Scientist: An arginine stands out on the helical face of this target, with leucines and glutamates just along from it. The protein is the lipase helper protein of Limnohabitans sp. 2KL-1, or possibly one domain of it, and the binder is a nanobody.

Target: MSALQANLPAQVKAELDAPRQVLLLQHKVEQLREQGASDDEIYRLRAQTVNPEAAARLAELDREEAAWKNRIAQYQVARQQILQSGDSAAQQQAALQQLQMRQFSAQERPRLTAYEGP

Starting nanobody: QVQLQESGGGLVQAGGSLRLSCAASGHIGDLYVVGWFRQAPGKEREFVGAINLVVDSTSYADSVKDRFTISRDNAKNTVYLEMNNLKPEDTAVYYCAAYNFRKGSLYLESDFDYWGQGTQVTVSS

The predicted pose of the binder on its target:
């Protein structure tokens, strides 16, 4: 953005930066959830702010993300049990590969490296 | 699984216009973001722009802002890149890319899970 944008009031700059409005909605939703808001309250906010179709899709994404988080938590527990076994490193690696193939699709498996911390 | 195919590339004179298409096989309605990247010979691939398919929000690299427009046609499972006032420095292979779950709004190349094979755009002086 140009030097002209740097001199604009924050409200005008936000209008020139449409993706910022999406981020502001996400932050508001996070705040409401921290305050104990229900899924219905979140739906109504999103439907009013954007539209009902976007609100339905965002609710679906929320459910998908929660399910993914649960699958990852289960994977991390099973992975730790394999790593803490008395098996050789080669046996552990084979067991990890089978766990990954059993619980995740080929497309999902590359994402697992992000969750393989110490 | 989604497959992406770019089309619409070609040779155009400077100052001209071109529209690229990114057709999705599978379920485009499950995609969250579609982005456009480009790679000039001998250079690293760079971000051009993206559309959030859920809220219809678009974002563009500064170098193409006000010249390029991203739009969608859900009936055709297609995202478009309309390129106007083309310059020789826009010459590149253009790629569409996509992902289907939230990863933030920085549109990092590593966020994109699905990639097309690319279409060549050549802008002559």
């Amino acid at each position: 953005m140009s030097a002209l944008q740097a001199n604009l009031p924050a409200q005008v700059k936000a209008e020139l930066d449409a993706p910022r409005q999406v981020l502001l909605l996400q932050h508001k939703v996070e705040q409401l959830r921290e305050q104990g808001a229900s899924d219905d309250e979140i739906y109504r906010l999103r439907a009013q702010t954007v539209n009902p179709e976007a609100a339905a899709r965002l609710a679906e994404l929320d459910r998908e993300e929660a399910a993914w988080k649960n699958r990852i938590a289960q994977y991390q527990v099973a992975r730790q049990q394999i790593l803490q076994s008395g098996d050789s490193a080669a046996q552990q690696q084979a067991a990890l590969q089978q766990l990954q193939m059993r619980q995740f699709s080929a497309q999902e498996r590359p994402r697992l490296t992000a969750y393989e911390g110490p | 699984q989604v497959q992406l195919q770019e089309s619409g590339g070609g040779l155009v004179q400077a100052g001209g216009s071109l529209r690229l298409s990114c057709a999705a096989s599978g379920h485009i309605g499950d995609l969250y973001v579609v982005g456009w990247f480009r790679q000039a010979p001998g250079k690293e691939r760079e971000f051009v722009g993206a559309i959030n398919l859920v809220v219809d929000s678009t974002s563009y690299a500064d170098s193409v802002k006000d010249r390029f427009t991203i739009s969608r046609d859900n009936a055709k499972n297609t995202v478009y890149l309309e390129m106007n006032n083309l310059k020789p420095e826009d010459t590149a292979v253009y790629y569409c890319a996509a992902y289907n779950f939230r990863k933030g709004s920085l549109y990092l190349e590593s966020d994109f899970d699905y990639w097309g094979q690319g279409t060549q755009v050549t802008v002559s002086s």

Colleague: That is the target's Arg57, numbering each chain sequentially rather than by an antibody scheme. The binder's CDR2 starts out against it, with CDR3 reaching the target's Leu23 and Glu65. All structures and effects here come from comparing computed models, not from measurement.

Scientist: Each trial mutates the baseline, the best binder so far. Hypothetically, would T58G/R102K make binding worse or better?

Colleague: Worse, by prediction. The binder's Arg102, in CDR3, forms salt bridges with the target's Asp62 and Glu65, while Thr58 in CDR2 only grazes the target's Pro19. The variant has no reliable pose, and the mutations can't be judged separately here. The baseline stays.

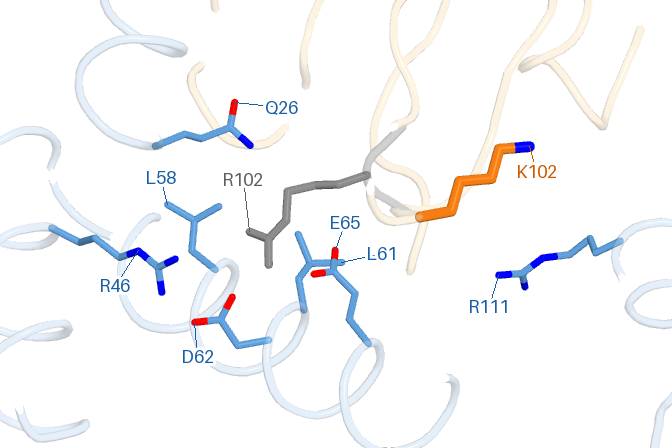
R102K near the target's Asp62 and Glu65, with the variant laid onto the earlier pose, the old side chain gray, the new one orange and target residues blue. Only one of the repeated predictions is pictured each time, with dashes for its possible hydrogen bonds; the text counts only contacts that most of the models share.

Scientist: Does S57D weaken the interaction?

Colleague: Yes, it is predicted to. The binder's Ser57, in CDR2, lightly brushes the target's Ala18, Pro19 and Val22. With aspartate the model finds no convincing placement, perhaps because a charge is unwelcome beside that nonpolar patch. Serine stays.

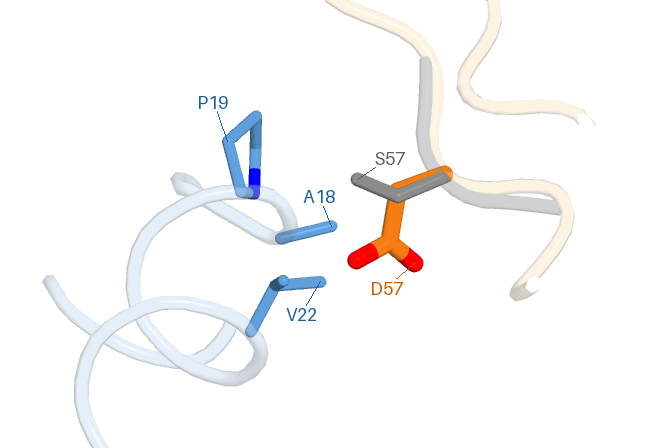
S57D, laid onto the earlier pose, by the target's Ala18, Pro19 and Val22.

Scientist: What does L31K do to binding?

Colleague: It strengthens predicted binding and becomes the baseline. In CDR1, leucine has no consistent contact, and lysine just reaches the target's Leu61. The pose shifts, so the binder's Val54, Val55 and Phe101 gain packing on the target's Leu61, Ala54 and Leu58, respectively. Among the losses is the binder's Asp30 hydrogen bond to the target's Arg57. Lysine may suit the acidic surroundings, though its own contact explains little.

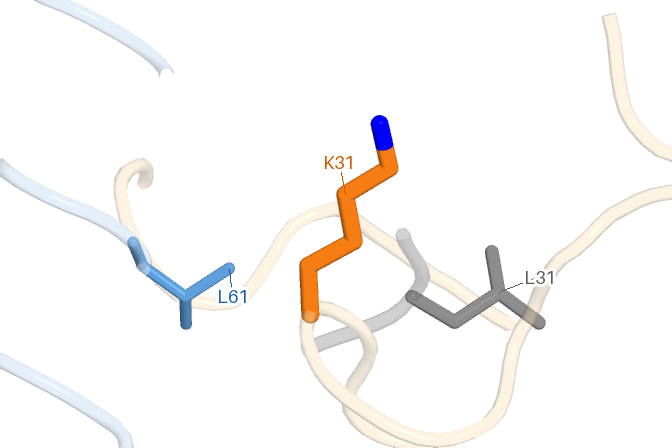
L31K by the target's Leu61, with the old binder laid onto the new pose.

Scientist: Relative to this baseline, is F101H a tighter or a looser binder?

Colleague: Far looser, as modelled. The binder's Phe101, in CDR3, rests on the target's Leu58 and Leu61. Histidine yields no dependable pose, probably because its smaller, polar ring covers leucines poorly.

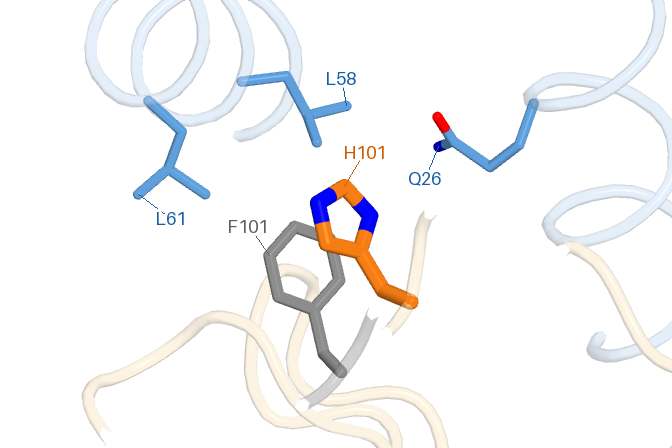
F101H with the target's Gln26, Leu58 and Leu61.

Scientist: Would F101Y make binding worse or better?

Colleague: Neither, the predictions say. Tyrosine lies against the same target leucines as phenylalanine. The six-membered ring seems to be what counts, with the hydroxyl merely tolerated. The baseline keeps Phe101.

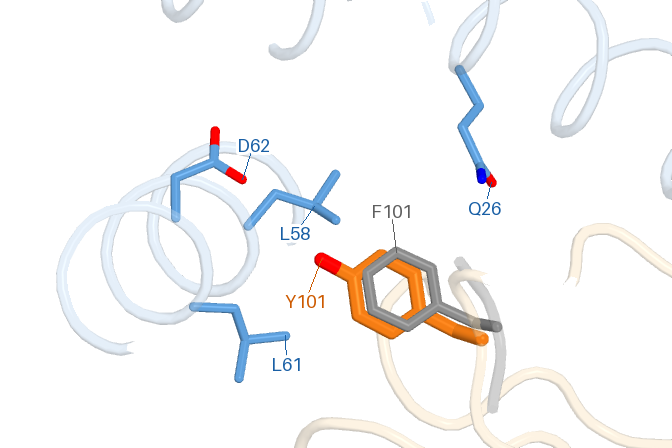
F101Y with the target's Leu58, Leu61 and Asp62.

Scientist: Does V54I weaken the interaction?

Colleague: Yes, the computed interaction is weaker. The binder's Val54, in CDR2, makes a backbone hydrogen bond to the target's Arg57 and nestles against Leu58 and Leu61. Isoleucine keeps the bond and Leu58 but loses Leu61, suggesting a snug fit that extra bulk upsets. Valine stays.

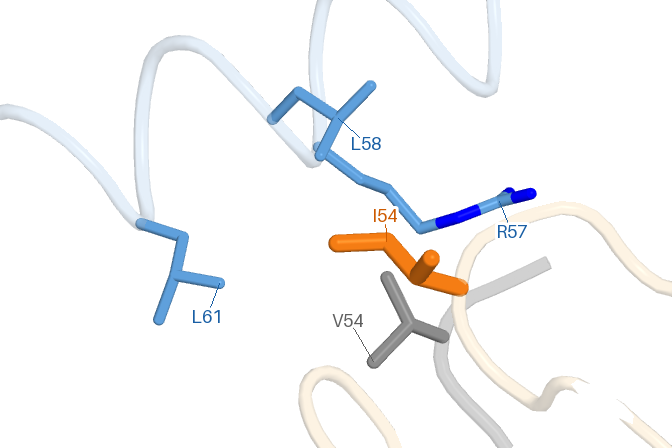
V54I among the target's Arg57, Leu58 and Leu61.

Scientist: What does R102K do on its own?

Colleague: It greatly weakens predicted binding. The binder's Arg102 pairs with the target's Asp62 and Glu65, despite the like charge of the target's Arg46 nearby, and lysine leaves no credible pose. Charge alone seems insufficient: arginine's broad guanidinium group may span the acids better.

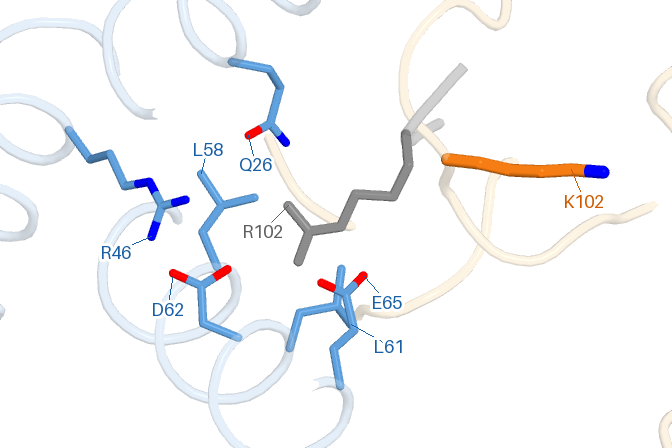
R102K near the target's Arg46, Asp62 and Glu65.

Scientist: Is the R102H/G104A variant tighter or looser than the baseline?

Colleague: Much looser, by prediction, with no trustworthy placement. Histidine is shorter and mostly neutral, so it is unlikely to replace Arg102's salt bridges. The binder's Gly104, also in CDR3, only skims the target's Leu23 and Gln26, and alanine's share of the loss is unknown.

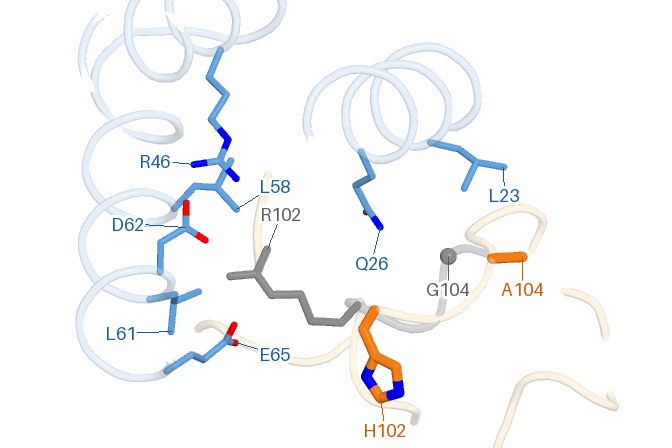
R102H/G104A, laid onto the earlier pose, near the target's Leu23, Gln26, Asp62 and Glu65.

Scientist: Hypothetically, would L106E make binding worse or better?

Colleague: Far worse in the model. The binder's Leu106, in CDR3, sits against the target's Pro19, Arg20 and Leu23. Glutamate might in principle pair with that arginine, but no reliable pose emerges. The spot apparently needs nonpolar packing more than an opposite charge.

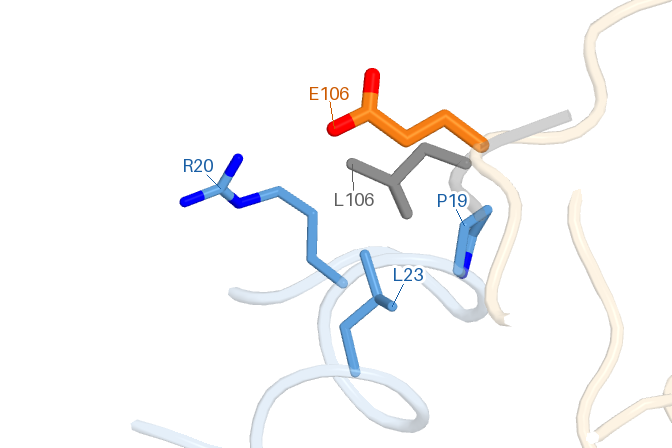
L106E against the target's Pro19, Arg20 and Leu23.

Scientist: Does K31R/F101L weaken the interaction?

Colleague: Yes, severely, according to the prediction. In the baseline, the binder's Lys31 grazes the target's Leu61 and Phe101 covers Leu58 and Leu61. The variant has no settled pose. Losing the ring is a plausible cause, but the arginine could contribute too.

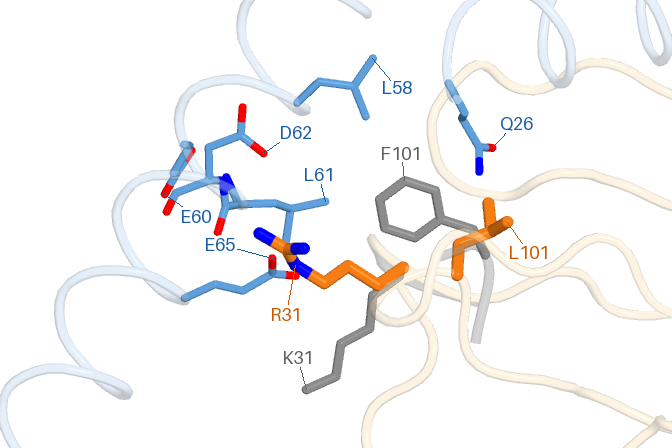
K31R/F101L, laid onto the earlier pose, near the target's Leu58, Glu60 and Leu61.

Scientist: What does D30S/L106S do to binding?

Colleague: Predicted binding falls sharply, and the placement becomes uncertain. Replacing the binder's Asp30, in CDR1, removes a like charge near the target's Glu64, but serine is small and polar for the patch that Leu106 covers. That echoes L106E, though neither mutation is isolated here.

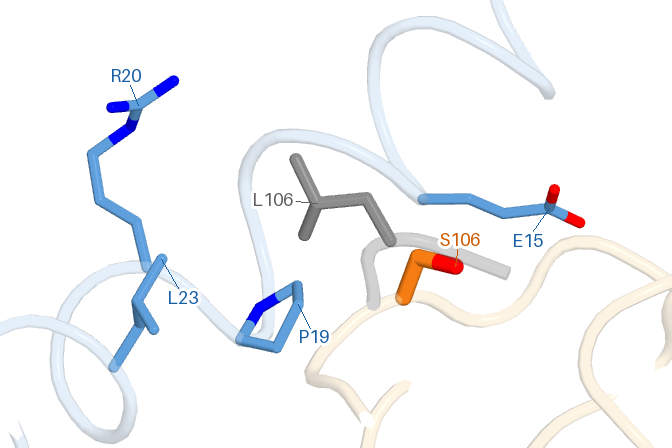
L106S with the target's Pro19, Arg20 and Leu23.

Scientist: Relative to the baseline, is N100R/G104P tighter or looser?

Colleague: Tighter, as computed, and both CDR3 mutations carry forward. The binder's Asn100 has no lasting contact, whereas arginine forms a salt bridge with the target's Glu64. Proline turns glycine's glancing touch into packing on the target's Val22, Leu23 and Gln26, and may stiffen the loop. The pose shifts, bringing the binder's Lys31 to the target's Glu60 and Glu64 while its Phe101 leaves Leu61. The credit belongs to the pair.

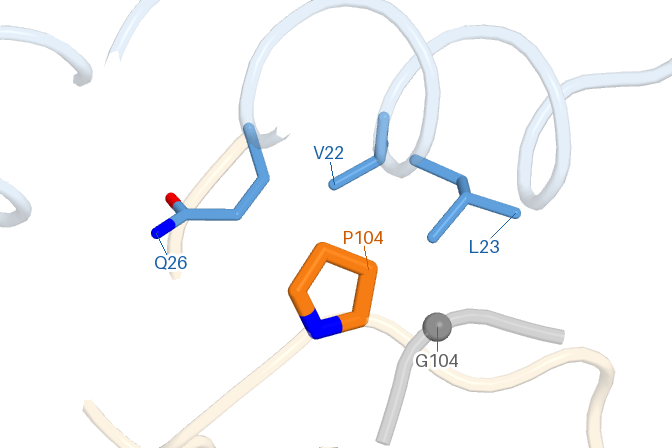
G104P against the target's Val22, Leu23 and Gln26.

Scientist: Would K31G/R100P make binding worse or better?

Colleague: Far worse, by prediction. The binder's Lys31 now forms salt bridges with the target's Glu60 and Glu64, and Arg100 pairs with Glu64. Glycine and proline remove both charges, and no convincing pose remains. Altered loop shapes could also matter.

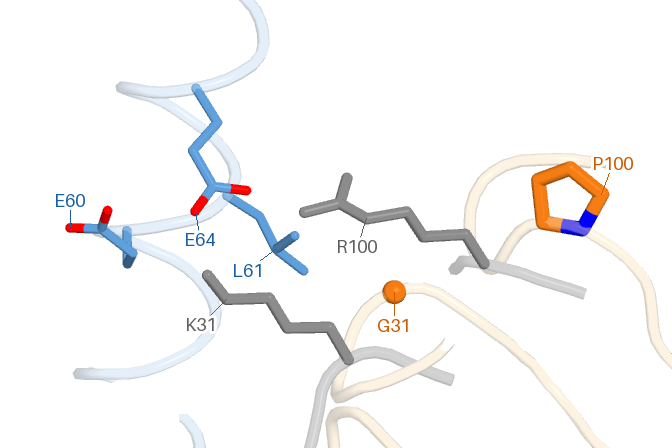
K31G/R100P by the target's Glu60, Leu61 and Glu64.

Scientist: Does K31N/R100K weaken the interaction?

Colleague: Yes, the modelled interaction weakens. The binder's Lys100 keeps the salt bridge to the target's Glu64, but Asn31 retains only packing on Leu61, and the binder's Leu106 slips off the target's Arg20. Losing Lys31's salt bridges is a likely but unproven cause. The baseline stands.

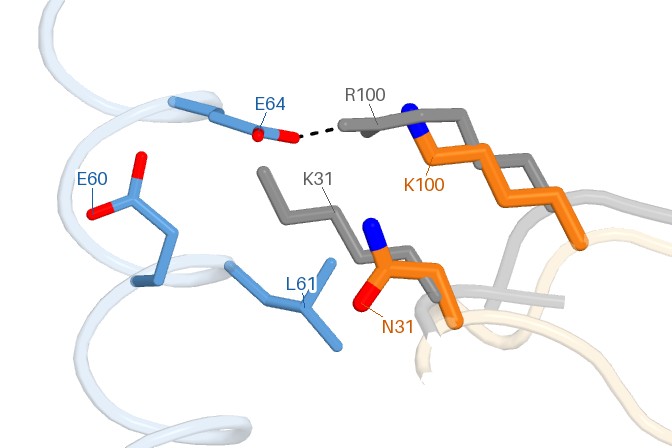
K31N/R100K by the target's Glu60, Leu61 and Glu64.

Scientist: What does L53F/Y99F do to binding?

Colleague: It strengthens predicted binding, giving a new baseline. In CDR2, Leu53 scarcely meets the target's Arg57, while Phe53 makes a backbone hydrogen bond to it. Position 99, in CDR3, has no consistent contact either way. The binder's Val55 gains the target's Val22, and its Phe101 trades Leu58 for Leu61. The pair may act by reseating the loops.

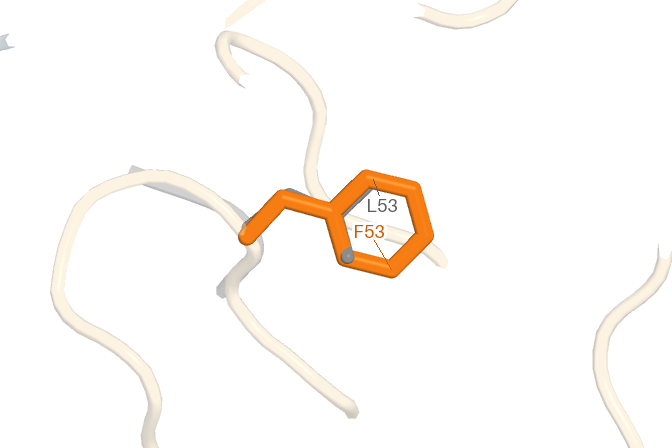
L53F, with no target residue close enough to be drawn.

Scientist: Is the F53W/F101I variant tighter or looser?

Colleague: It is expected to be far looser. Trp53 loses the hydrogen bond and only brushes the target's Arg57. Ile101 keeps the target's Leu61 but not Val22, which phenylalanine also reaches. Tryptophan may be too bulky, isoleucine too short, or both.

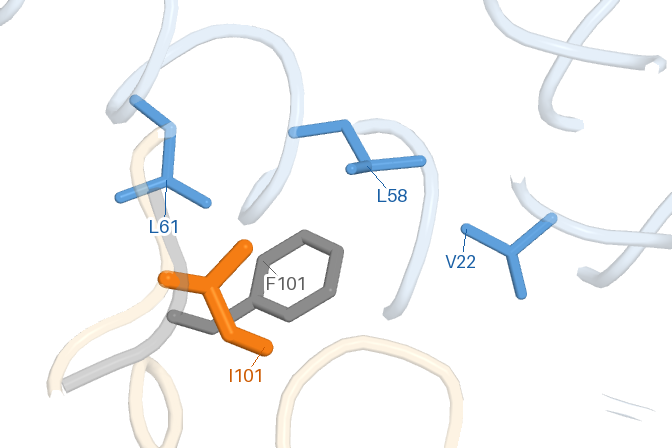
F101I with the target's Val22, Leu58 and Leu61.

Scientist: Hypothetically, would D56G/S59I make binding worse or better?

Colleague: Much worse in the predictions. Both lie in CDR2. Glycine removes the binder's Asp56 salt bridge to the target's Arg57, and the binder's Phe101 comes off Leu61. Isoleucine packs on the target's Pro19, which serine only grazes, but that apparently doesn't compensate.

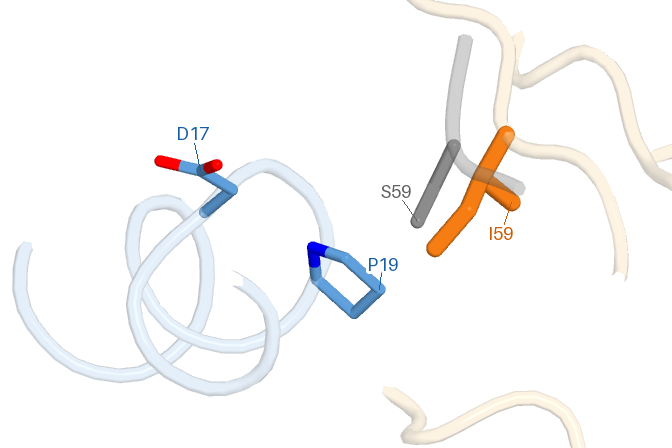
S59I near the target's Asp17 and Pro19.

Scientist: Does P104G/L106Y weaken the interaction?

Colleague: Yes, greatly, as modelled. Glycine gives up proline's packing and just skims the target's Leu23 and Gln26. Tyrosine lies on the target's Val12 and Leu23, instead of leucine's Pro19 and Arg20. The pose shifts, and new contacts from the binder's Ser59 and Lys103 to the target's Ala18 and Gln26 don't appear to repay the losses. The baseline stays.

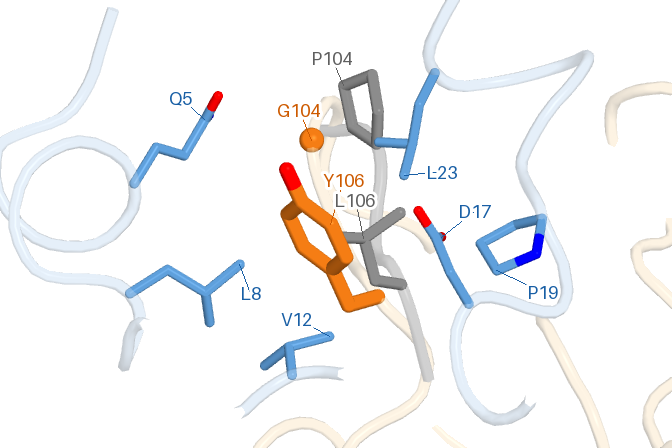
P104G/L106Y near the target's Val12, Pro19 and Leu23, with the old binder laid onto the new pose.

Scientist: Which design comes out best overall?

Colleague: The one carrying L31K/L53F/Y99F/N100R/G104P. It is predicted to bind far better than the start, with moderate confidence in its interface.

Its sequence: QVQLQESGGGLVQAGGSLRLSCAASGHIGDKYVVGWFRQAPGKEREFVGAINFVVDSTSYADSVKDRFTISRDNAKNTVYLEMNNLKPEDTAVYYCAAFRFRKPSLYLESDFDYWGQGTQVTVSS

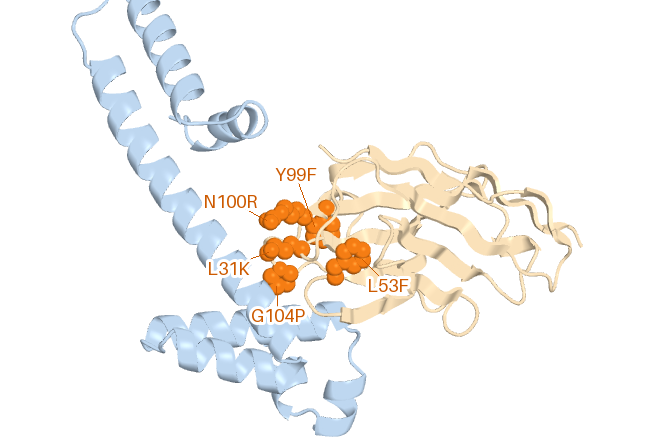
The final complex, with the target pale blue, the binder pale orange and side chains that differ from the start as orange spheres.

Scientist: So what does this target want from a binder?

Colleague: The predictions favor nonpolar packing flanked by complementary charges. The target's Leu58 and Leu61 suit a compact valine at binder position 54, and Leu61 and Val22 suit a six-membered aromatic ring at 101. The binder's Pro104 and Leu106 cover the target's helix from Pro19 to Gln26.

The target's Arg57 takes backbone hydrogen bonds from the binder's Phe53 and Val54 and a salt bridge from its Asp56. The target's Glu60 and Glu64 favor positive side chains, supplied by the binder's Lys31 and Arg100. Arginine is also preferred at binder position 102, although the final model no longer shows its earlier salt bridges and puts it near the target's Arg111.

In the binder, the predictions argue against acids at 57 or 106, histidine at 101, lysine at 102 and extra bulk at 54. Less certainly, since those mutations come in pairs, they disfavor aliphatic side chains at 101 and removing the charges at 31, 56 and 100.